Designing an antibody Fv against Butyrivibrio Prp

The starting design is an antibody Fv that lies across several strands and a neighbouring helical patch of its target, the ribosomal processing cysteine protease Prp from Butyrivibrio. All structures and outcomes here come from computer prediction, and none has been measured in an experiment.

Target sequence: MTNIIFYRKSGDIIGFQSKGHAGHGMRGTDVVCASVSALIINTINSIEKLTHDKFDENINDRRAIIEFQIDGAVSNESELFFKSLELGLTEIARDYPGNVSIKYRDY

Starting design: VH: QVELVQSGAEVKKPGESLKISCKGSGYGSSSATIGWVRQAPGKGLEWMGEINIVFNDIEYSPSFQGQVTISADKSISTAYLQWSSLKASDTAMYYCARLDYELYVYLYWGQGTLVTVSS VL: DIALTQPASVSGSPGQSITISCTGTSSDIEDDYEISWYQQHPGKAPKLMIYEDSKRPSGVSNRFSGSKSGNTASLTISGLQAEDEADYYCSSYDIFRSIAVFGGGTKLTVL

The two are predicted to dock like this:
């Protein structure tokens, strides 16, 4: 099970965390884990390389943990990248509801 | 060297408010998770909850949910534990501890803050 | 959710080996939970002695060893010394839920 929490401020996504692997302890679900990881990594790289936004991150590959949050104002570009991530992960969770969980934390 | 320095001992009356602090230093990480642990006189360690100071991500033990408030100020690397109305049963030693992000254990501990609540 | 049970006390003589147990009450701790051990002397903060069931942090004597089998973790202290007299707590941190639990603690007396 991969557990996703999107952080929101005034209705706008400002960051997220991802903990665990899709299909943890289960065979035959590695493609879901790879799909989730690809979307997350692409989003982080896009914000880092395609915007000037500052951010905080914690990545622990051994423990399957990613934490990422914009530091300060969220640019329009980063907002779109977050919305794209939300869209993609929501579709994966719909197709694999036992493998991906999405929750929201409001500030 | 990672250090956690807690605010000094407190003597309070029932019904008073209190906010104690835990200031960290010696870690340059953008992420820091501080746990709070209670130890009543002669009793064991009780995990109260934790906060990631950077992401403001808070978890409470069910036993302490609604009983205390955990908060932080990222700009000064400080976590807080707060009561709105103290009870005599809140008399205890309160430790803060920093979660090690590689090991996921409380590797570094503050010196403790003794809170005494009595008339 | 996991609860950890420890004996209230154990004792031993200098030079002996002793073992402190830590048993899960509601789940198997062998596969899903990592156990850590903390030492606490009177009036002092706890100190990490064992993590990931059996590993020692830097600066901890190799007289301290940890193991886990089935639903029980164990802390073994060999060559018991007077300064080993303390309270010992097992603990587990649930990484995915960001919650921790401590065992009730074991008082070690060195006679």
């Amino acid at each position: 099970m991969t557990n996703i929490i999107f952080y929101r401020k005034s209705g706008d996504i400002i960051g997220f965390q991802s903990k665990g692997h899709a299909g943890h302890g289960m065979r035959g679900t590695d493609v879901v884990c790879a799909s989730v990881s690809a979307l997350i990594i692409n989003t982080i790289n896009s914000i880092e390389k395609l915007t000037h936004d500052k951010f905080d991150e914690n990545i622990n590959d051994r423990r399957a943990i990613i934490e990422f949050q914009i530091d300060g104002a969220v640019s329009n570009e980063s907002e779109l990248f977050f919305k794209s991530l939300e869209l993609g992960l929501t579709e994966i969770a719909r197709d694999y509801p036992g493998n991906v969980s999405i929750k929201y934390r409001d500030y | 060297q990672v250090e956690l320095v807690q605010s000094g001992a407190e003597v309070k009356k029932p019904g008073e408010s209190l906010k104690i602090s835990c200031k960290g230093s010696g870690y340059g990480s953008s992420s820091a998770t501080i746990g709070w642990v209670r130890q009543a006189p002669g009793k064991g360690l009780e995990w109260m909850g934790e906060i990631n100071i950077v992401f403001n991500d808070i978890e409470y033990s069910p036993s302490f949910q609604g009983q205390v408030t955990i908060s932080a100020d990222k700009s000064i690397s400080t976590a807080y534990l707060q009561w709105s109305s103290l009870k005599a049963s809140d008399t205890a030693m309160y430790y803060c501890a920093r979660l090690d992000y590689e090991l996921y254990v409380y590797l570094y501990w503050g010196q403790g803050t003794l809170v005494t609540v009595s008339s | 959710d996991i609860a950890l049970t420890q004996p209230a006390s154990v004792s031993g003589s200098p030079g002996q080996s002793i073992t402190i147990s830590c048993t899960g009450t509601s789940s198997d701790i062998e596969d899903d939970y990592e156990i850590s051990w903390y030492q606490q002397h009177p009036g002092k903060a706890p100190k990490l002695m064992i993590y990931e069931d059996s590993k020692r942090p830097s600066g901890v004597s190799n007289r301290f060893s940890g193991s886990k089998s089935g639903n029980t973790a164990s802390l073994t202290i060999s060559g018991l010394q007077a300064e080993d007299e303390a309270d010992y707590y097992c603990s587990s941190y649930d990484i995915f839920r960001s919650i921790a639990v401590f065992g009730g603690g074991t008082k070690l007396t060195v006679l």

Numbering is sequential along each chain. Binder residues carry the prefix VH or VL, and residues without a prefix belong to the target. In CDR-H2, VH F55 rests among strand residues including D56, E57, E67 and Q69. CDR-H3 runs past N58 and N60 to the helical R62 and R63, where VH E102, VL E34 and VL E52 supply negative charge. CDR-L3 reaches K19, R63 and I65. Each step is made on the running best, initially the starting design, and compared with it.

Step 1 combines VH V54T, VH Y101H and VL S98Y. The valine lies against D56, the tyrosine touches N58 and hydrogen bonds to N60 and E67, and the serine hydrogen bonds to K19. The variant ranks far worse. It cannot be placed reliably on the target, so its contacts cannot show which replacement is responsible.

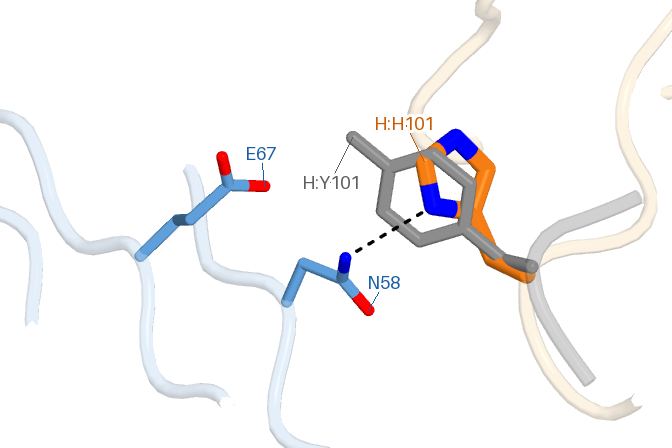
VH Y101H beside N58 and E67, with the old side chain in gray, the new one in orange and target residues in blue. These views use one predicted model apiece and draw its polar contacts as dashes; the description keeps to bonds found in a majority of the models.

Step 2 tries VH S30E and VH N52D. The serine touches D56 and hydrogen bonds to the backbone of E57, while the asparagine just grazes E67. Predicted affinity is much lower, and the binding arrangement is uncertain. Both replacements bring negative charge toward acidic target residues, so repulsion is a plausible cause.

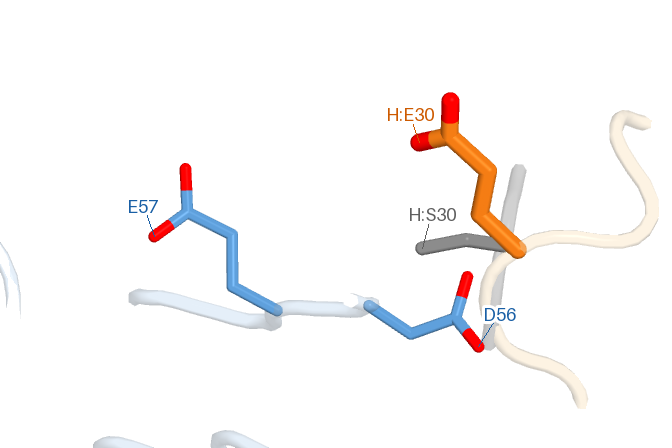
VH S30E near D56 and E57, with the variant laid onto the earlier design's pose.

Step 3 makes VH S30G, VH V54S and VL E34T. Both original VH residues touch D56, VH S30 also bonds to E57, and the glutamate forms a salt bridge with R63. The set is predicted to be very harmful. No dependable complex emerges, perhaps because the smaller side chains give up packing and a charge pair at once.

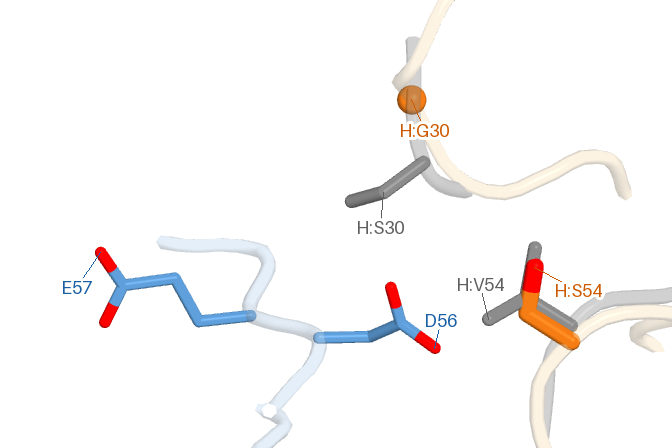
VH S30G and VH V54S with D56 and E57.

Step 4 is the single replacement VH D57H. The aspartate hydrogen bonds to Q17 and forms a salt bridge with R105, and it sits close to the like charge of E67. This design ranks better and becomes the running best.

The histidine lies against Y7 and Y107 and hydrogen bonds to both, as well as to Q69. Nearby, VH F55 gains a backbone hydrogen bond to Q69 and loses contact with F68, while VH S30 loses its bond to E57. A largely neutral ring that can hydrogen bond probably suits the two tyrosines and relieves repulsion from E67, which seems to outweigh the lost salt bridge.

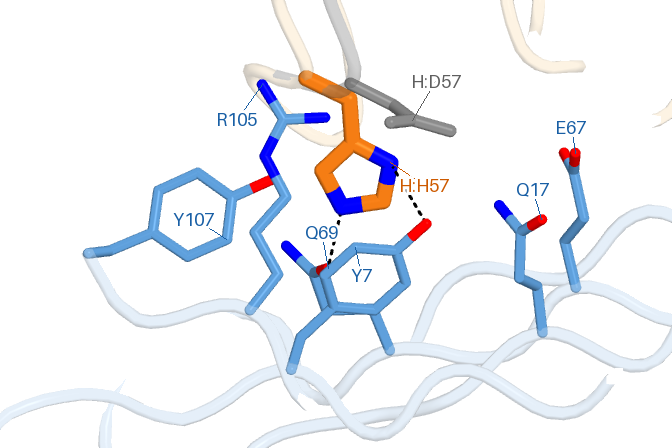
VH D57H among Y7, Q17, E67, Q69, R105 and Y107.

Step 5 introduces VH L103E, where the leucine makes a backbone hydrogen bond to R63. The replacement is predicted to be harmless but brings no gain, and it is not kept. The glutamate forms salt bridges with R62 and R63, while those from VL E52 to R63 and from VH K74 to D71 disappear. With acidic partners already around these arginines, another may merely redistribute the pairing.

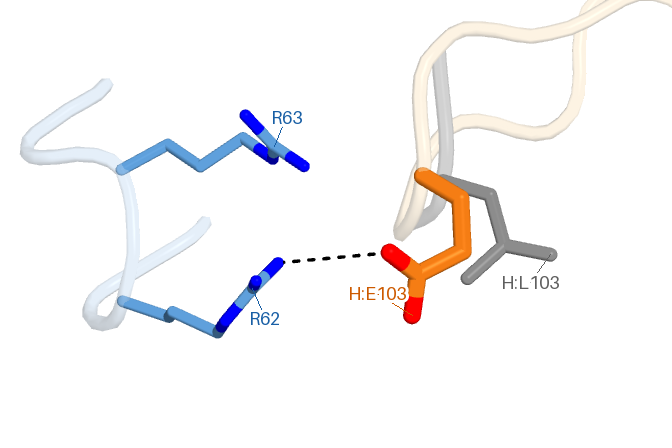
VH L103E next to R62 and R63.

Step 6 brings together VH N52R, VH H57Q and VL I95N. The asparagine brushes E67, the histidine engages Y7, Q69 and Y107, and the isoleucine rests on R63 and I65 with a backbone hydrogen bond to K19. The result ranks far below the running best and has no trustworthy placement. The lost ring, the lost hydrophobic contact or the bulky arginine could each contribute.

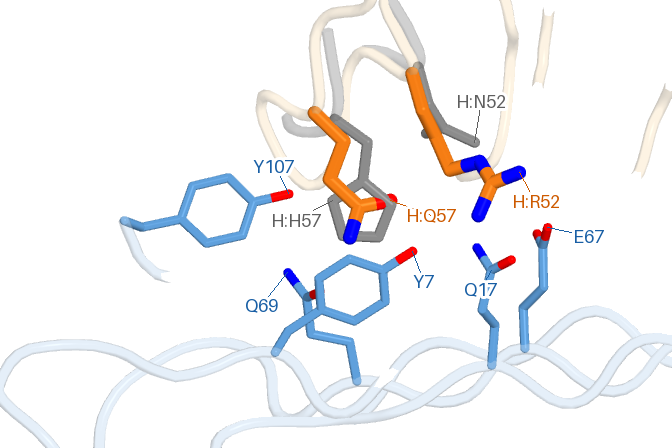
VH H57Q and VH N52R laid onto the earlier design's pose, near Y7, E67, Q69 and Y107.

Step 7 tests VH F55D, VH I58V and VL D32S. The phenylalanine contacts D56, E57, E67 and Q69, the isoleucine only skims R105, and the aspartate has no lasting target contact. Predicted affinity falls steeply, and the Fv's position is left in doubt. Swapping an aromatic ring for a carboxylate among acidic residues is the likeliest cause, though this step does not isolate it.

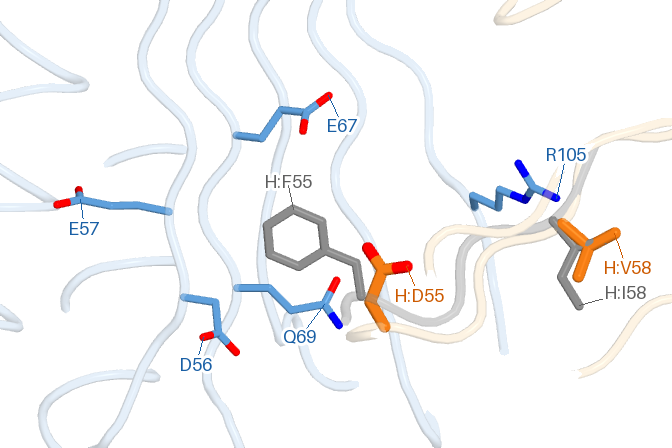
VH F55D and VH I58V laid onto the earlier design's pose, with D56, E57, E67, Q69 and R105.

Step 8 pairs VH E102D with VL F96I. The glutamate holds R62 through a salt bridge and a backbone hydrogen bond, and the phenylalanine lies over K19, G20 and H21. The pair is predicted to be helpful, and both replacements join the running best.

The aspartate keeps both links to R62 and adds a backbone hydrogen bond to R63. The isoleucine settles against the strand residues N3 and K19, leaving the loop. A compact branched side chain may fit that surface better, but this comparison alone cannot divide the credit.

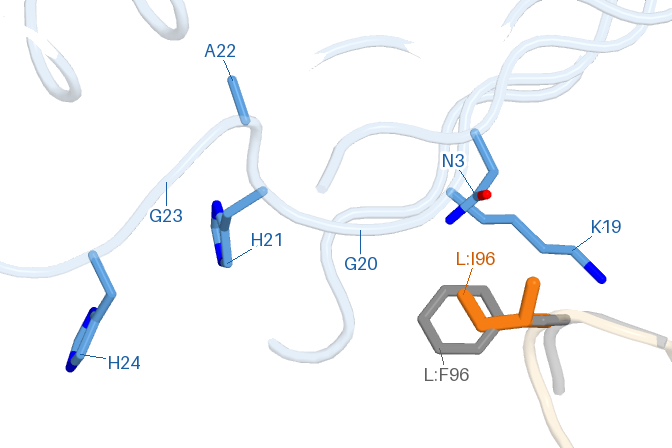
VL F96I with N3 and the target stretch from K19 to H24.

Step 9 makes VH F55L alone. The ring now spans D56, E57, N58, E67 and Q69, and the residue makes a backbone hydrogen bond to Q69. The variant ranks worse. Leucine touches only Q69, which suggests that hydrophobicity is not enough and that the broad ring is needed to cover this patch.

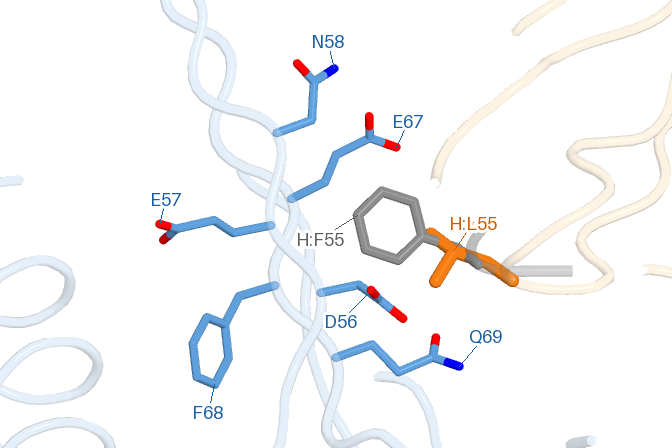
VH F55L beside D56, E57, N58, E67 and Q69.

Step 10 combines VH S31N, VH H57M and VL I96E. The serine is in faint contact with N58, the histidine lies against Y7 and Y107 with hydrogen bonds to Y7 and Q69, and the isoleucine touches N3 and K19. Together the replacements are predicted to do substantial harm.

The asparagine gains a hydrogen bond to N58. Methionine contacts Y7, R105 and Y107 without the histidine's hydrogen bonds, the glutamate hardly reaches N3 and K19, and VH F55 loses its backbone bond to Q69. These losses probably outweigh the new bond.

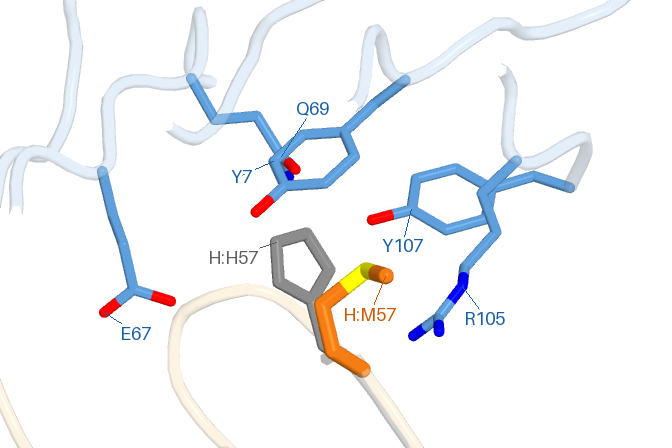
VH H57M among Y7, E67, Q69, R105 and Y107.

Step 11 tries VH F55E with VL E34W. The phenylalanine covers the strand patch around E57 and E67, and the glutamate pairs with R63. Predicted affinity is far lower, with no reliable complex to inspect. Adding an acid beside acidic residues and removing one beside an arginine could both be costly.

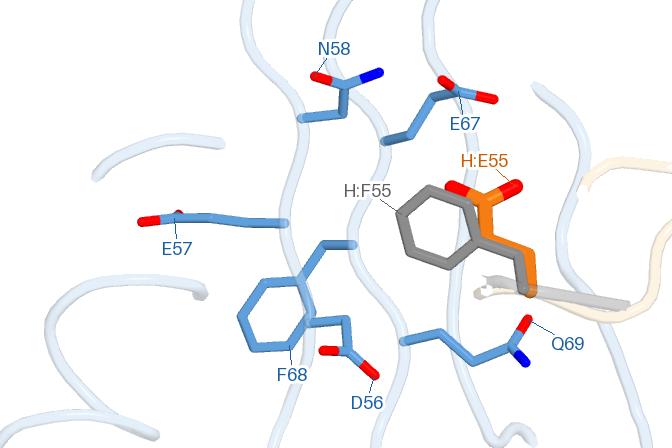
VH F55E laid onto the earlier design's pose, near D56, E57, N58, E67 and Q69.

Step 12 changes the same positions with VH F55H and VL E34D, again replacing the ring on the strands and a salt bridge partner of R63. This variant also ranks far worse, and how it would sit is unclear. Histidine is smaller and more polar than phenylalanine, and aspartate has less reach than glutamate, so either may be a poor substitute despite the resemblance.

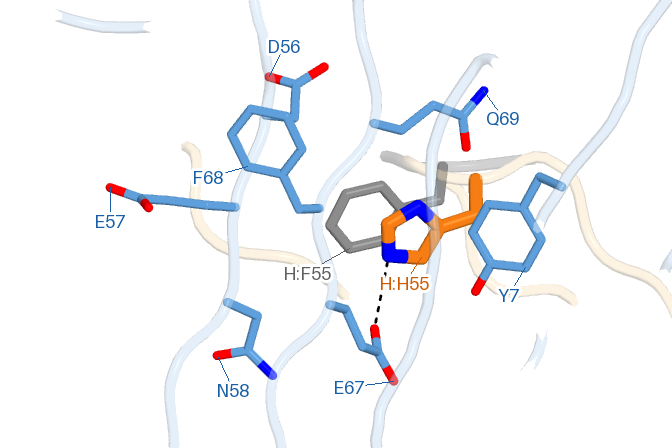
VH F55H with Y7, D56, E57, N58, E67 and Q69.

Step 13 makes VH I58K, VH Y101F and VH Y104M. The isoleucine grazes R105, VH Y101 touches N58 and N60 with a backbone hydrogen bond to the latter, and VH Y104 rests on R63 and I65. Predicted affinity is higher, and all three replacements pass into the running best.

The lysine makes a backbone hydrogen bond to R105, which implies no particular benefit from its charge. The phenylalanine keeps the tyrosine's contacts and extends to I59 and I65, while methionine preserves the packing against R63 and I65. Losing the hydroxyl at VH 101 may let the ring settle closer to the isoleucines, but the gain belongs to the set.

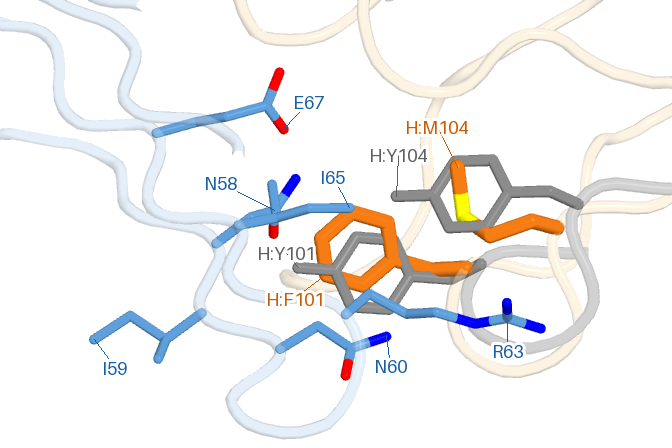
VH Y101F and VH Y104M beside N58, I59, N60, R63 and I65.

Step 14 introduces VH F55G. The phenylalanine contacts D56, E57, N58, E67 and Q69, with backbone hydrogen bonds to Q69 and Y107. Removing its side chain is predicted to be severely harmful.

Glycine keeps only glancing contact with Q69 and Y107. VH H57 loses its hydrogen bond to Y7, and VH D102 loses its salt bridge to R62 while gaining a backbone bond to N60. The ring therefore seems to help position other parts of the interface too.

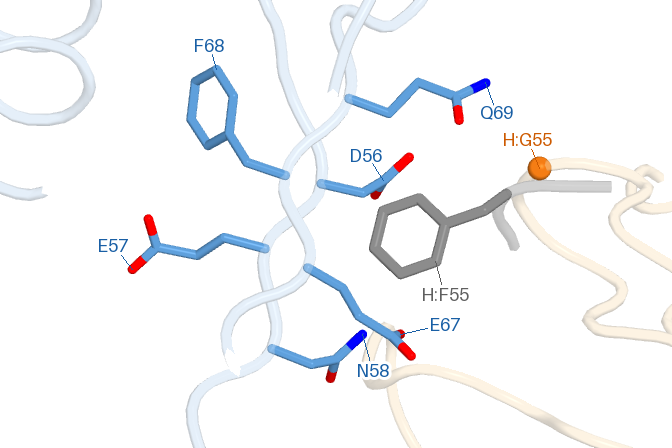
VH F55G with D56, E57, N58, E67 and Q69.

Step 15 tests VH S30L, VH H57D and VH M104Y, the latter two restoring starting residues. The serine has a backbone hydrogen bond to N58, the histidine bonds to Y7, Q69 and Y107, and the methionine touches R63 and I65. The design ranks much worse.

Leucine scarcely meets D56, and tyrosine contacts the same residues as methionine. The aspartate touches Y7 and regains its links to Q17 and R105, but again sits near E67, and VH K58 loses its bond to R105. Step 4 makes the aspartate a likely contributor to the drop.

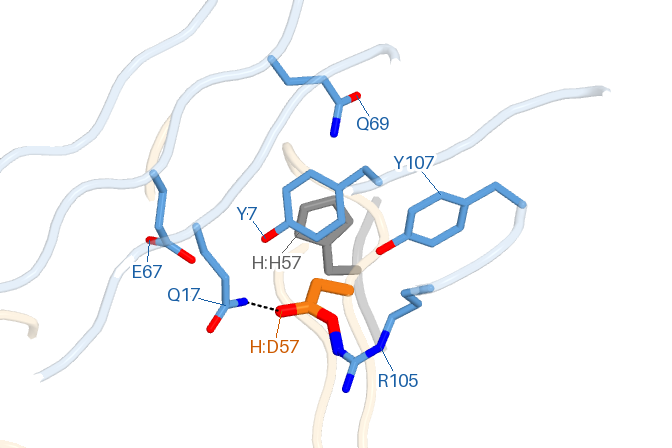
VH H57D among Y7, Q17, E67, Q69, R105 and Y107.

Step 16 makes the reversal VH D102E. The aspartate has a salt bridge with R62 and backbone hydrogen bonds to R62 and R63. Predicted affinity is essentially unchanged, so the running best keeps aspartate. Glutamate retains both links to R62 and drops the bond to R63. Either acid seems to serve, which points to VL F96I as the likelier source of the gain in step 8, although the surrounding design has since changed.

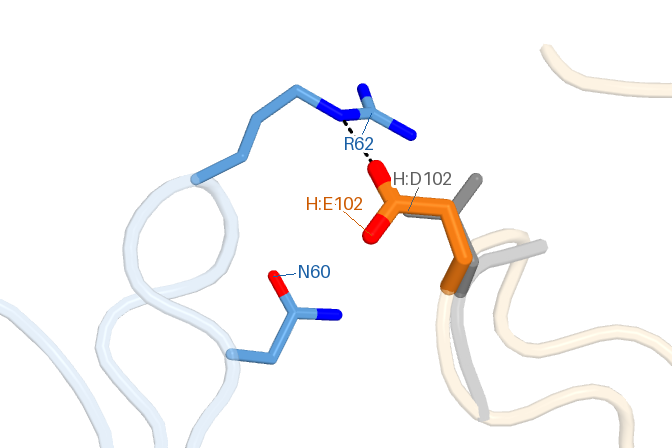
VH D102E next to N60 and R62.

The overall best is the design from step 13, carrying VH D57H, VH I58K, VH Y101F, VH E102D, VH Y104M and VL F96I. It ranks far better than the start, and its interface is predicted with confidence.

Final design: VH: QVELVQSGAEVKKPGESLKISCKGSGYGSSSATIGWVRQAPGKGLEWMGEINIVFNHKEYSPSFQGQVTISADKSISTAYLQWSSLKASDTAMYYCARLDFDLMVYLYWGQGTLVTVSS VL: DIALTQPASVSGSPGQSITISCTGTSSDIEDDYEISWYQQHPGKAPKLMIYEDSKRPSGVSNRFSGSKSGNTASLTISGLQAEDEADYYCSSYDIIRSIAVFGGGTKLTVL

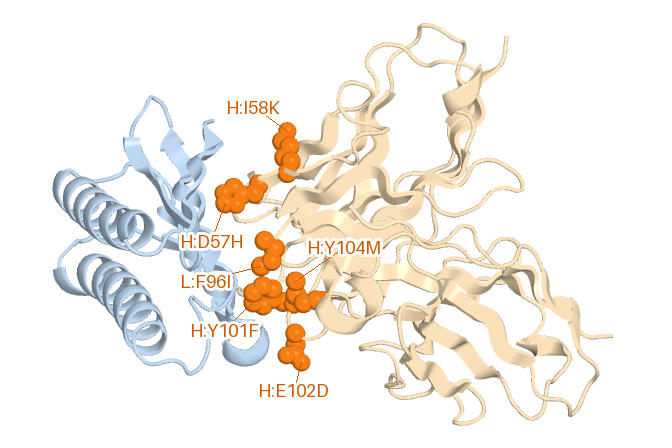
The whole final complex, with the target in pale blue, the binder in pale orange and side chains that differ from the start as orange spheres.

Against this target, the predictions most clearly favor two rings in CDR-H2: phenylalanine at VH 55 to span the strands, and histidine at VH 57 to pack and hydrogen bond among Y7, Q69 and Y107. Hydrophobic side chains at VH 101, VH 104 and VL 95 cover the area around I65, and a compact one at VL 96 meets N3 and K19, though the evidence for these comes from combined replacements. Acids at VH 102, VL 34 and VL 52 complement R62 and R63. Either acid works at VH 102, and an extra one at VH 103 adds nothing.

The predictions argue against shrinking VH F55 or making it polar, and against negative charge facing D56, E57 and E67. Every variant that alters VH S30, VH N52, VH V54 or VL E34 also ranks far worse, always alongside other replacements, so those positions call for caution.